# Nanobody design review: an HTH marR-type domain-containing protein

The target is an HTH marR-type domain-containing protein from Microbacteriaceae.

Target sequence: MDFFDALVRYETDLWNAAATDLTRETGLGLGTLQALRVIARHSPASRVNELSRDLGITIGAASKFVDRLERDGMASRTPHPEDRRSSLIALTPAGEQARKDGEDSLARTLSRLIGDADVTAATAVLRALQMRLTVSDQGITA

Starting nanobody, numbered sequentially: QVQLQESGGGLVQAGGSLRLSCAASGNPRLRRIMGWYRQAPGKEREFVAAITSDGSPNYADSVKGRFTISRDNAKNTVYLQMNSLKPEDTAVYYCASGYGEYWGQGTQVTVSS

Modelled complex:
């Protein structure tokens, strides 16, 4: 219980602090930045499925997110060259610059809030626990 | 903080041209991407064009080939050249920065048939 409460509280407080700095420095929402980062990471083959998986949201929510990014001039959809029933998602020049500017802002905030604290062991523990969730999921869904 | 002031709107006949200008001042980090959006009566705001700090543009499909975005960084000004105007282009046009967080007051463009 103590680990769960501490993790949830820290994540919430860190997210809110980072979102505040990001909007003040760049005008971006942190959720928008994370979507841009996922699209860039899976480029040139980014799809709605990768956005849904990496952000932990439904396919429908991810599709609406991409629609908003398109409406705002940050992303575009094109037909998949090998599966014409699906779309590839790419950042526009404006979206790519937004991603880079947002990452620079986020890095400054994390440097300020974490400083020189050694988070290596904590990161390793969180990654191991995340892997245990993935293995449990594979066993549960049958 | 960013201040954005649009100018150059007006009434024009279909097929005509207008050039919009946006004078920008304030925090340079919030003015790296600049863009134009528009809102027609009874519709949501829609993206028109954006330009990166190094001058790379992108456009909505509805305006490609007719509209050109450009910027003069020495004058802190962004332009939208609008050619071959159609009545469907009638809207209030907004200059925007901060990836859409900051907006000017808008300038009316009316295209008559």

All structures here are predicted, and every change in binding is computed from them rather than measured.

## 1. p.Ala50Ile

Per the model, binding after p.Ala50Ile moves sharply downward relative to the parent, here the starting nanobody. Ala50, in CDR2, only grazes target Ala94, and the mutant has no reliable pose. There may be too little room here for a branched side chain.

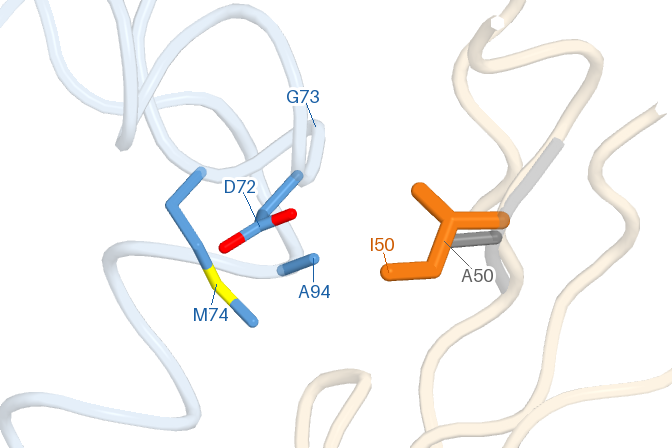
The p.Ala50Ile site near target Asp72, Gly73, Met74 and Ala94, with the old side chain gray, the new one orange and target residues blue. Each close-up shows one of several predicted models, with close polar atoms joined by dashes; the text goes by what most predictions agree on, which may be fewer bonds.

## 2. p.Ser53Lys

Note: p.Ser53Lys is expected to weaken the complex. In CDR2, Ser53 hydrogen-bonds to target Gln97 through its backbone and its hydroxyl. Lysine keeps only the backbone bond, which may explain the cost in this parent.

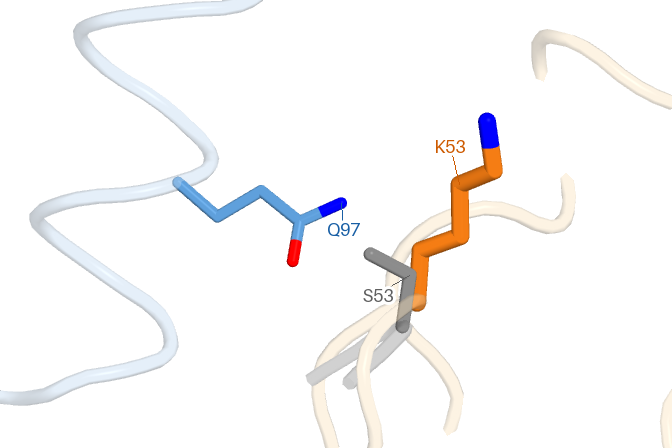
The p.Ser53Lys site with target Gln97.

## 3. p.Glu101Arg

With p.Glu101Arg, predicted binding goes up. The CDR3 glutamate rests against target Gly27. Arginine keeps that contact, reaches Thr23 and hydrogen-bonds to the Gly27 backbone. Its length and ability to donate hydrogen bonds plausibly suit this target loop, and the mutant becomes the parent.

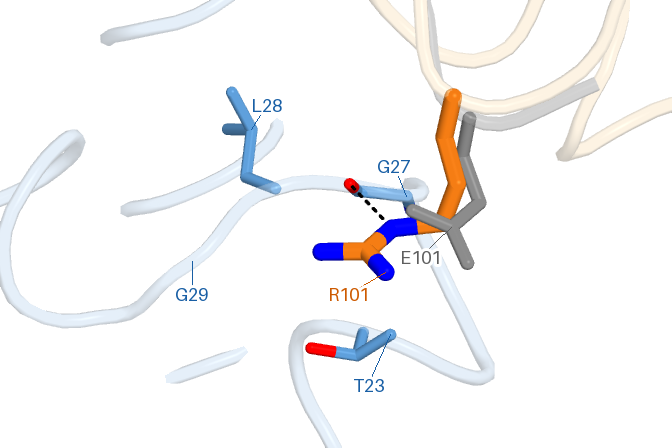
The p.Glu101Arg site with target Thr23, Gly27, Leu28 and Gly29.

## 4. p.Thr52Ile

Modelled binding after p.Thr52Ile falls far below the parent's. Thr52, in CDR2, lies against target Pro93 and Gln97, whereas isoleucine retains only Gln97. Binder Ser53 loses its hydrogen bonds to Gln97, and Asn58 its bond to the Ala94 backbone.

In the framework, Glu44 gains a salt bridge and Phe47 a backbone hydrogen bond, both with target Arg71. Such distant changes suggest that the larger residue shifts the whole nanobody.

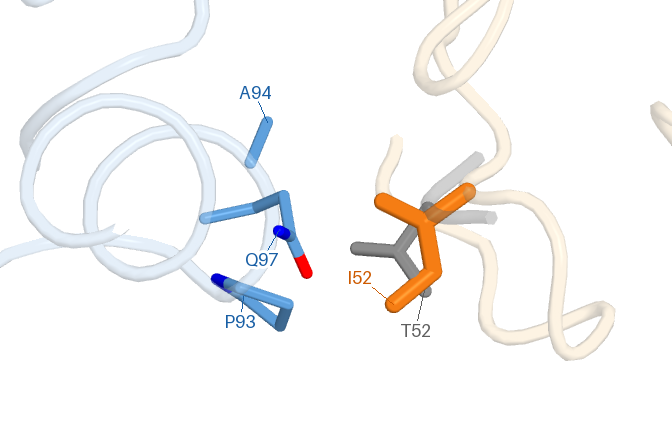
The p.Thr52Ile site with target Pro93, Ala94 and Gln97.

## 5. p.Thr52Tyr

The mutation p.Thr52Tyr is expected to weaken the complex greatly. Tyrosine keeps threonine's partners, adds packing on target Ala94 and hydrogen-bonds to the Pro93 and Ala94 backbones. Binder Tyr99 also gains a bond to the Gln97 backbone.

However, binder Ser53 again releases Gln97, Arg32 stops packing against target Asp101, and the framework contacts with Arg71 reappear. Richer local contacts apparently cannot repay a disturbed fit.

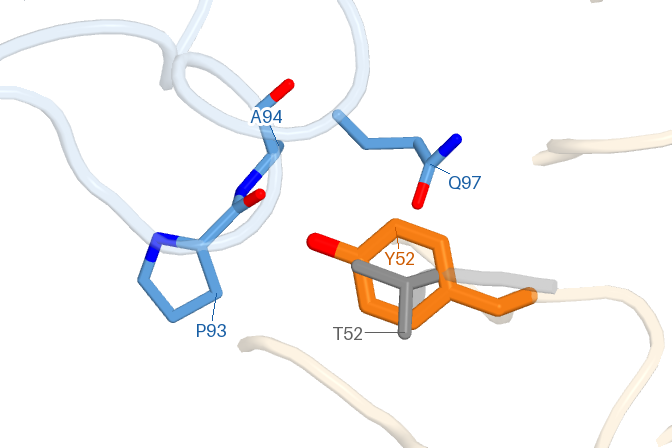
The p.Thr52Tyr site with target Pro93, Ala94 and Gln97.

## 6. p.Ser53Glu/p.Pro57Lys/p.Asn58Asp

What happens to predicted binding with p.Ser53Glu/p.Pro57Lys/p.Asn58Asp is that it drops steeply, leaving no dependable pose. In the parent's CDR2, Ser53 bonds to target Gln97 and Pro57 brushes Pro93. Asn58 packs against Thr92 and Pro93 and hydrogen-bonds to the Gly73 and Ala94 backbones. Aspartate lacks asparagine's hydrogen-bond donor, but any of these new charges could be responsible.

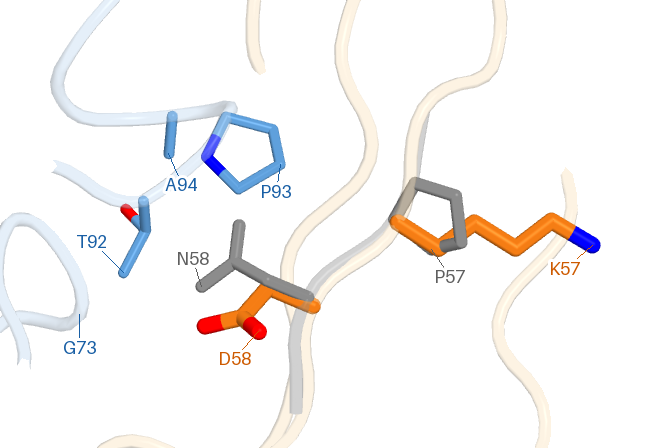
The p.Asn58Asp and p.Pro57Lys sites with target Gly73, Thr92, Pro93 and Ala94.

## 7. p.Arg32Glu

Per the model, binding after p.Arg32Glu moves downward from the parent's. Arg32, in CDR1, packs against target Asp101 and forms a salt bridge with it. Glutamate replaces that pairing with neighboring negative charges, so repulsion is a likely contributor.

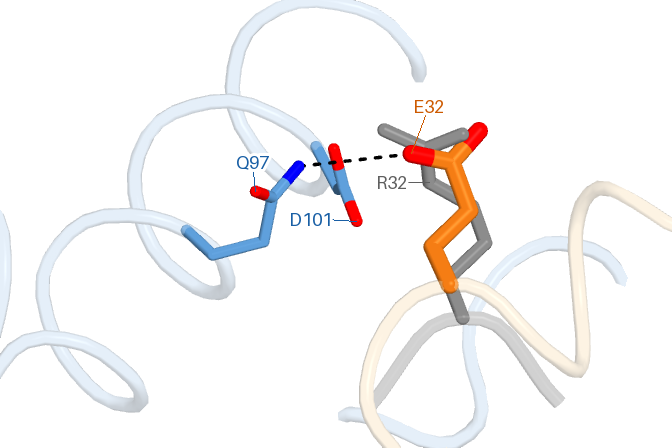
The p.Arg32Glu site with target Gln97 and Asp101.

## 8. p.Leu30Ile/p.Ser53Trp/p.Gly98Tyr

Note: p.Leu30Ile/p.Ser53Trp/p.Gly98Tyr is expected to weaken the complex. Ile30 gives up leucine's CDR1 contact with target Thr26, and Trp53 has no lasting contact in place of serine's bonds to Gln97. In CDR3, Gly98 only skims Thr26 and Gly27, while Tyr98 packs against Asp72 and Met74 and bonds to the Asp72 backbone.

Binder Tyr37 loses its packing on Asp72, and Tyr99 leaves Leu28 and Met74, so the new ring may displace existing contacts. Added packing of binder Ile33 on Ala98 and Tyr99 on Asp101 does not compensate. The mutations' separate effects are unresolved.

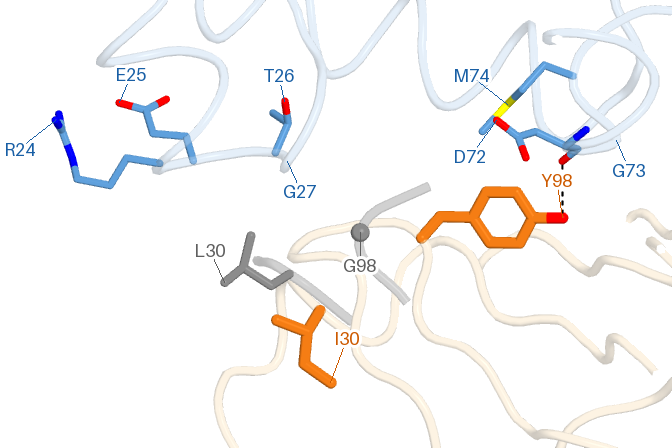
The p.Gly98Tyr and p.Leu30Ile sites with target Thr26, Gly27, Asp72 and Met74.

## 9. p.Thr52Asp/p.Ser56Tyr/p.Arg101Ser

With p.Thr52Asp/p.Ser56Tyr/p.Arg101Ser, computed binding goes far down, and the model cannot place the nanobody with confidence. Aspartate puts a charge where Thr52 meets target Pro93 and Gln97, and tyrosine adds bulk where Ser56 just reaches Pro93. Serine is probably too short to reproduce Arg101's hold on Thr23 and Gly27. Any of these could contribute.

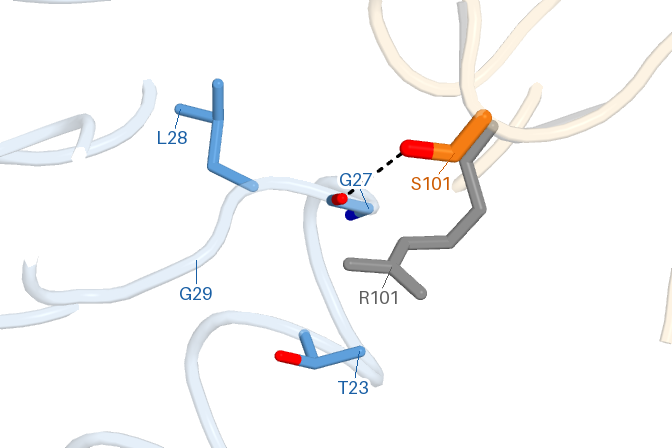
The p.Arg101Ser site with target Thr23, Gly27, Leu28 and Gly29.

## 10. p.Arg32Phe/p.Asn58Gln/p.Arg101Lys

Relative to the parent, modelled binding after p.Arg32Phe/p.Asn58Gln/p.Arg101Lys moves steeply downward, and no clear pose emerges. Phenylalanine cannot form Arg32's salt bridge with target Asp101. Glutamine and lysine preserve the general chemistry but alter the geometry, which may matter for bonds to the target backbone at Gly73, Ala94 and Gly27. No single cause is isolated.

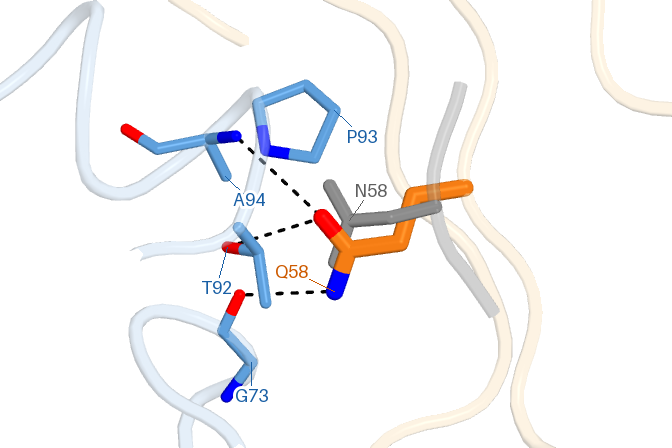
The p.Asn58Gln site with target Gly73, Thr92, Pro93 and Ala94.

## 11. p.Ile33Val

The mutation p.Ile33Val is expected to strengthen the complex. Both CDR1 side chains pack against target Ala94 and Gln97, so the contacts do not explain the gain. The smaller valine may simply sit more easily against this helix. It joins Arg101 in the new parent.

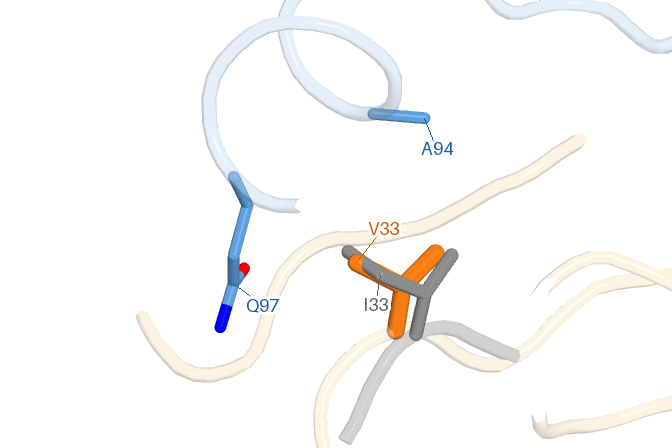
The p.Ile33Val site with target Ala94 and Gln97.

## 12. p.Ser53His/p.Tyr99Glu/p.Tyr102Leu

What happens to predicted binding with p.Ser53His/p.Tyr99Glu/p.Tyr102Leu is that it falls heavily, and the pose becomes uncertain. The parent's Tyr99, in CDR3, nestles among target Thr26, Leu28, Met74 and Ala98 and hydrogen-bonds to Asp101. Glutamate would bring a negative charge into a largely nonpolar patch beside an acid.

That is a plausible cause, but the variant also replaces Ser53, which bonds to Gln97, and Tyr102, which lightly touches Thr23 and Arg24.

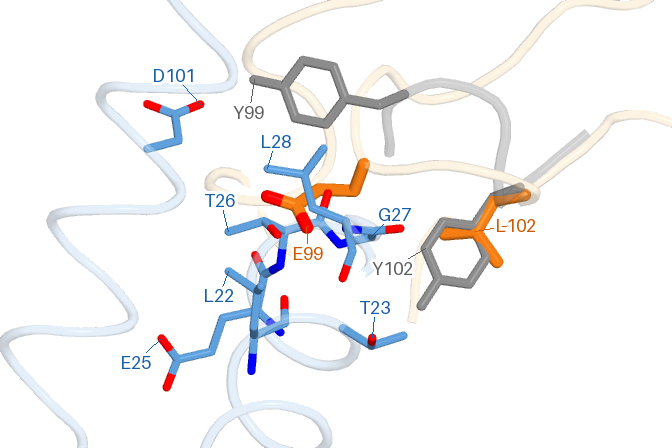
The p.Tyr99Glu and p.Tyr102Leu sites, overlaid on the parent's pose, with target Thr23, Thr26, Leu28 and Asp101.

## 13. p.Arg32Pro/p.Asn58His/p.Tyr99Ser

Per the model, binding after p.Arg32Pro/p.Asn58His/p.Tyr99Ser moves far below the parent's, with no trustworthy pose. Proline removes the salt bridge to target Asp101 and constrains CDR1. Histidine puts a ring where Asn58 meets the Gly73 and Ala94 backbones, and serine cannot fill Tyr99's space by Leu28 and Met74. Their shares of the loss are unknown.

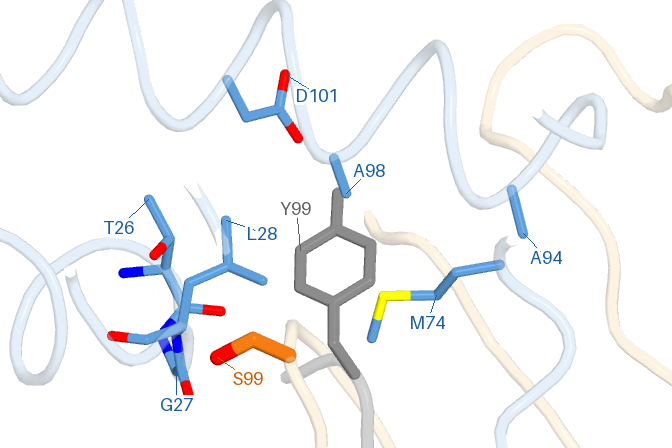
The p.Tyr99Ser site, overlaid on the parent's pose, with target Thr26, Leu28, Met74, Ala98 and Asp101.

## 14. p.Thr52Met

Note: p.Thr52Met is expected to weaken the complex severely. Methionine keeps target Pro93 but trades Gln97 for Ala94. Binder Val33 loses Ala94, Ser53 loses its bonds to Gln97, and Glu44 and Phe47 again engage Arg71. Branched, aromatic and flexible replacements share that rearrangement at Gln97 and Arg71, suggesting that position 52 tolerates little extra bulk.

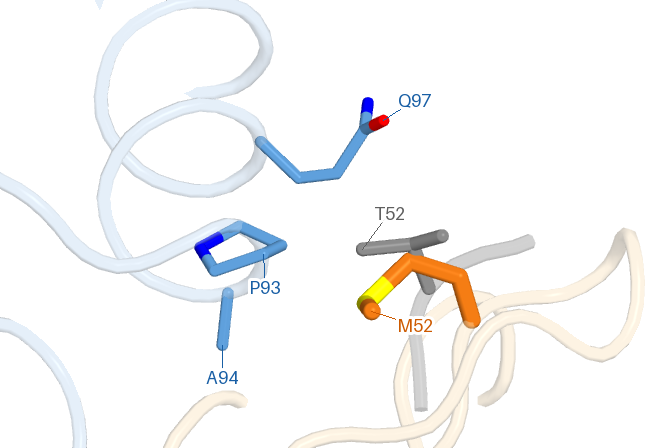
The p.Thr52Met site with target Pro93, Ala94 and Gln97.

## 15. p.Ser53Lys

With p.Ser53Lys, now on a parent carrying Val33 and Arg101, predicted binding stays roughly put. Lysine makes no persistent target contact, and binder Thr52 also leaves Gln97. The contacts do not explain why this costs less than in trial 2, but the value of serine's bonds seems to depend on context. The parent keeps Ser53.

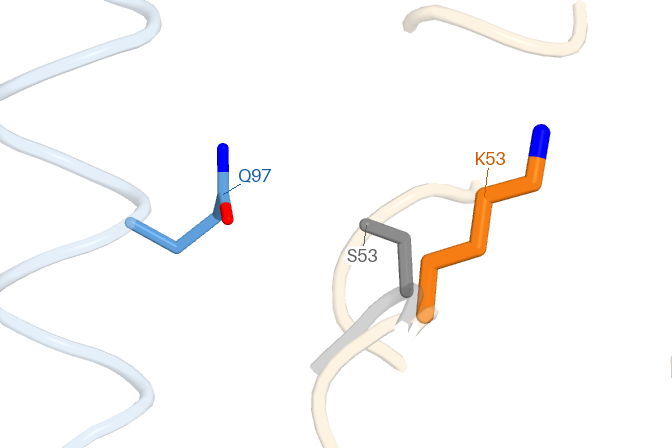
The p.Ser53Lys site with target Gln97.

## 16. p.Arg31Met/p.Arg32Ser/p.Gly100Leu

Modelled binding after p.Arg31Met/p.Arg32Ser/p.Gly100Leu moves upward from the parent's. Neither arginine nor methionine at CDR1 position 31 holds a target contact. Ser32 exchanges arginine's salt bridge and packing for a hydrogen bond to target Asp101. In CDR3, Leu100 packs against Asp72, where glycine had no stable contact.

Added packing and a less positive CDR1 might each help, but no mutation can be credited alone. The gain comes despite Ser53 losing its bonds to Gln97, and all three mutations are kept.

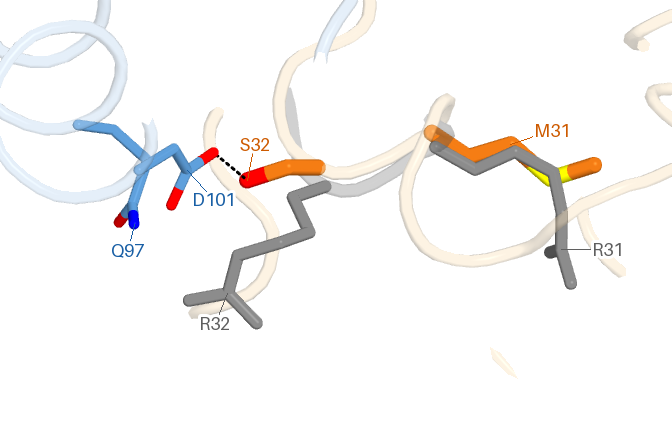
The p.Arg32Ser and p.Arg31Met sites with target Gln97 and Asp101.

## What the predictions favor

The best design carries p.Arg31Met/p.Arg32Ser/p.Ile33Val/p.Gly100Leu/p.Glu101Arg. It has a confidently modelled interface and is predicted to bind far better than the starting nanobody.

Final sequence: QVQLQESGGGLVQAGGSLRLSCAASGNPRLMSVMGWYRQAPGKEREFVAAITSDGSPNYADSVKGRFTISRDNAKNTVYLQMNSLKPEDTAVYYCASGYLRYWGQGTQVTVSS

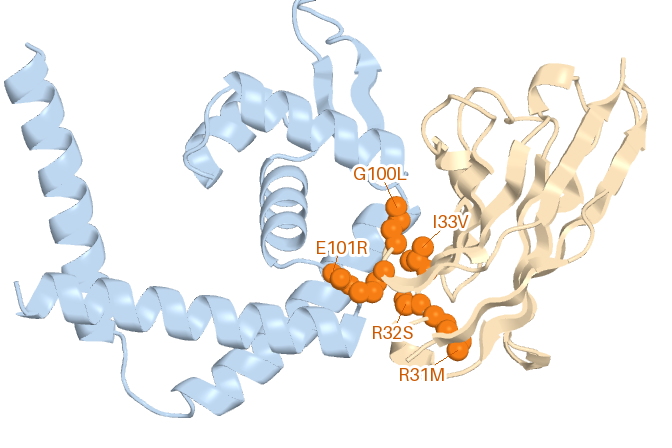
The whole final complex, with the target pale blue, the binder pale orange and side chains that differ from the start as orange spheres.

In CDR3, the predictions favor an aromatic Tyr99 that fills the patch of target Thr26, Leu28, Met74 and Ala98 while bonding to Asp101. They also favor a long donor, Arg101, reaching the Gly27 backbone. Leu100 adds packing on Asp72, beside the framework contacts of Tyr37 with Asp72 and Phe47 with Asp72 and Gly73.

Against target Pro93, Ala94 and Gln97, compact residues fare best: Val33, Ala50 and Thr52, with Asn58 bonding to the Gly73 and Ala94 backbones. The case for Asn58 and Tyr99 rests on their contacts and on combined mutations only. In CDR1, Leu30 covers target Thr26, and position 32 suits a hydrogen-bond donor for Asp101, which need not be charged. Ser53's bonds to Gln97 appear dispensable in the later designs.

The predictions argue against extra bulk at binder positions 50 and 52, an acid facing target Asp101, and new contacts gained by displacing established ones.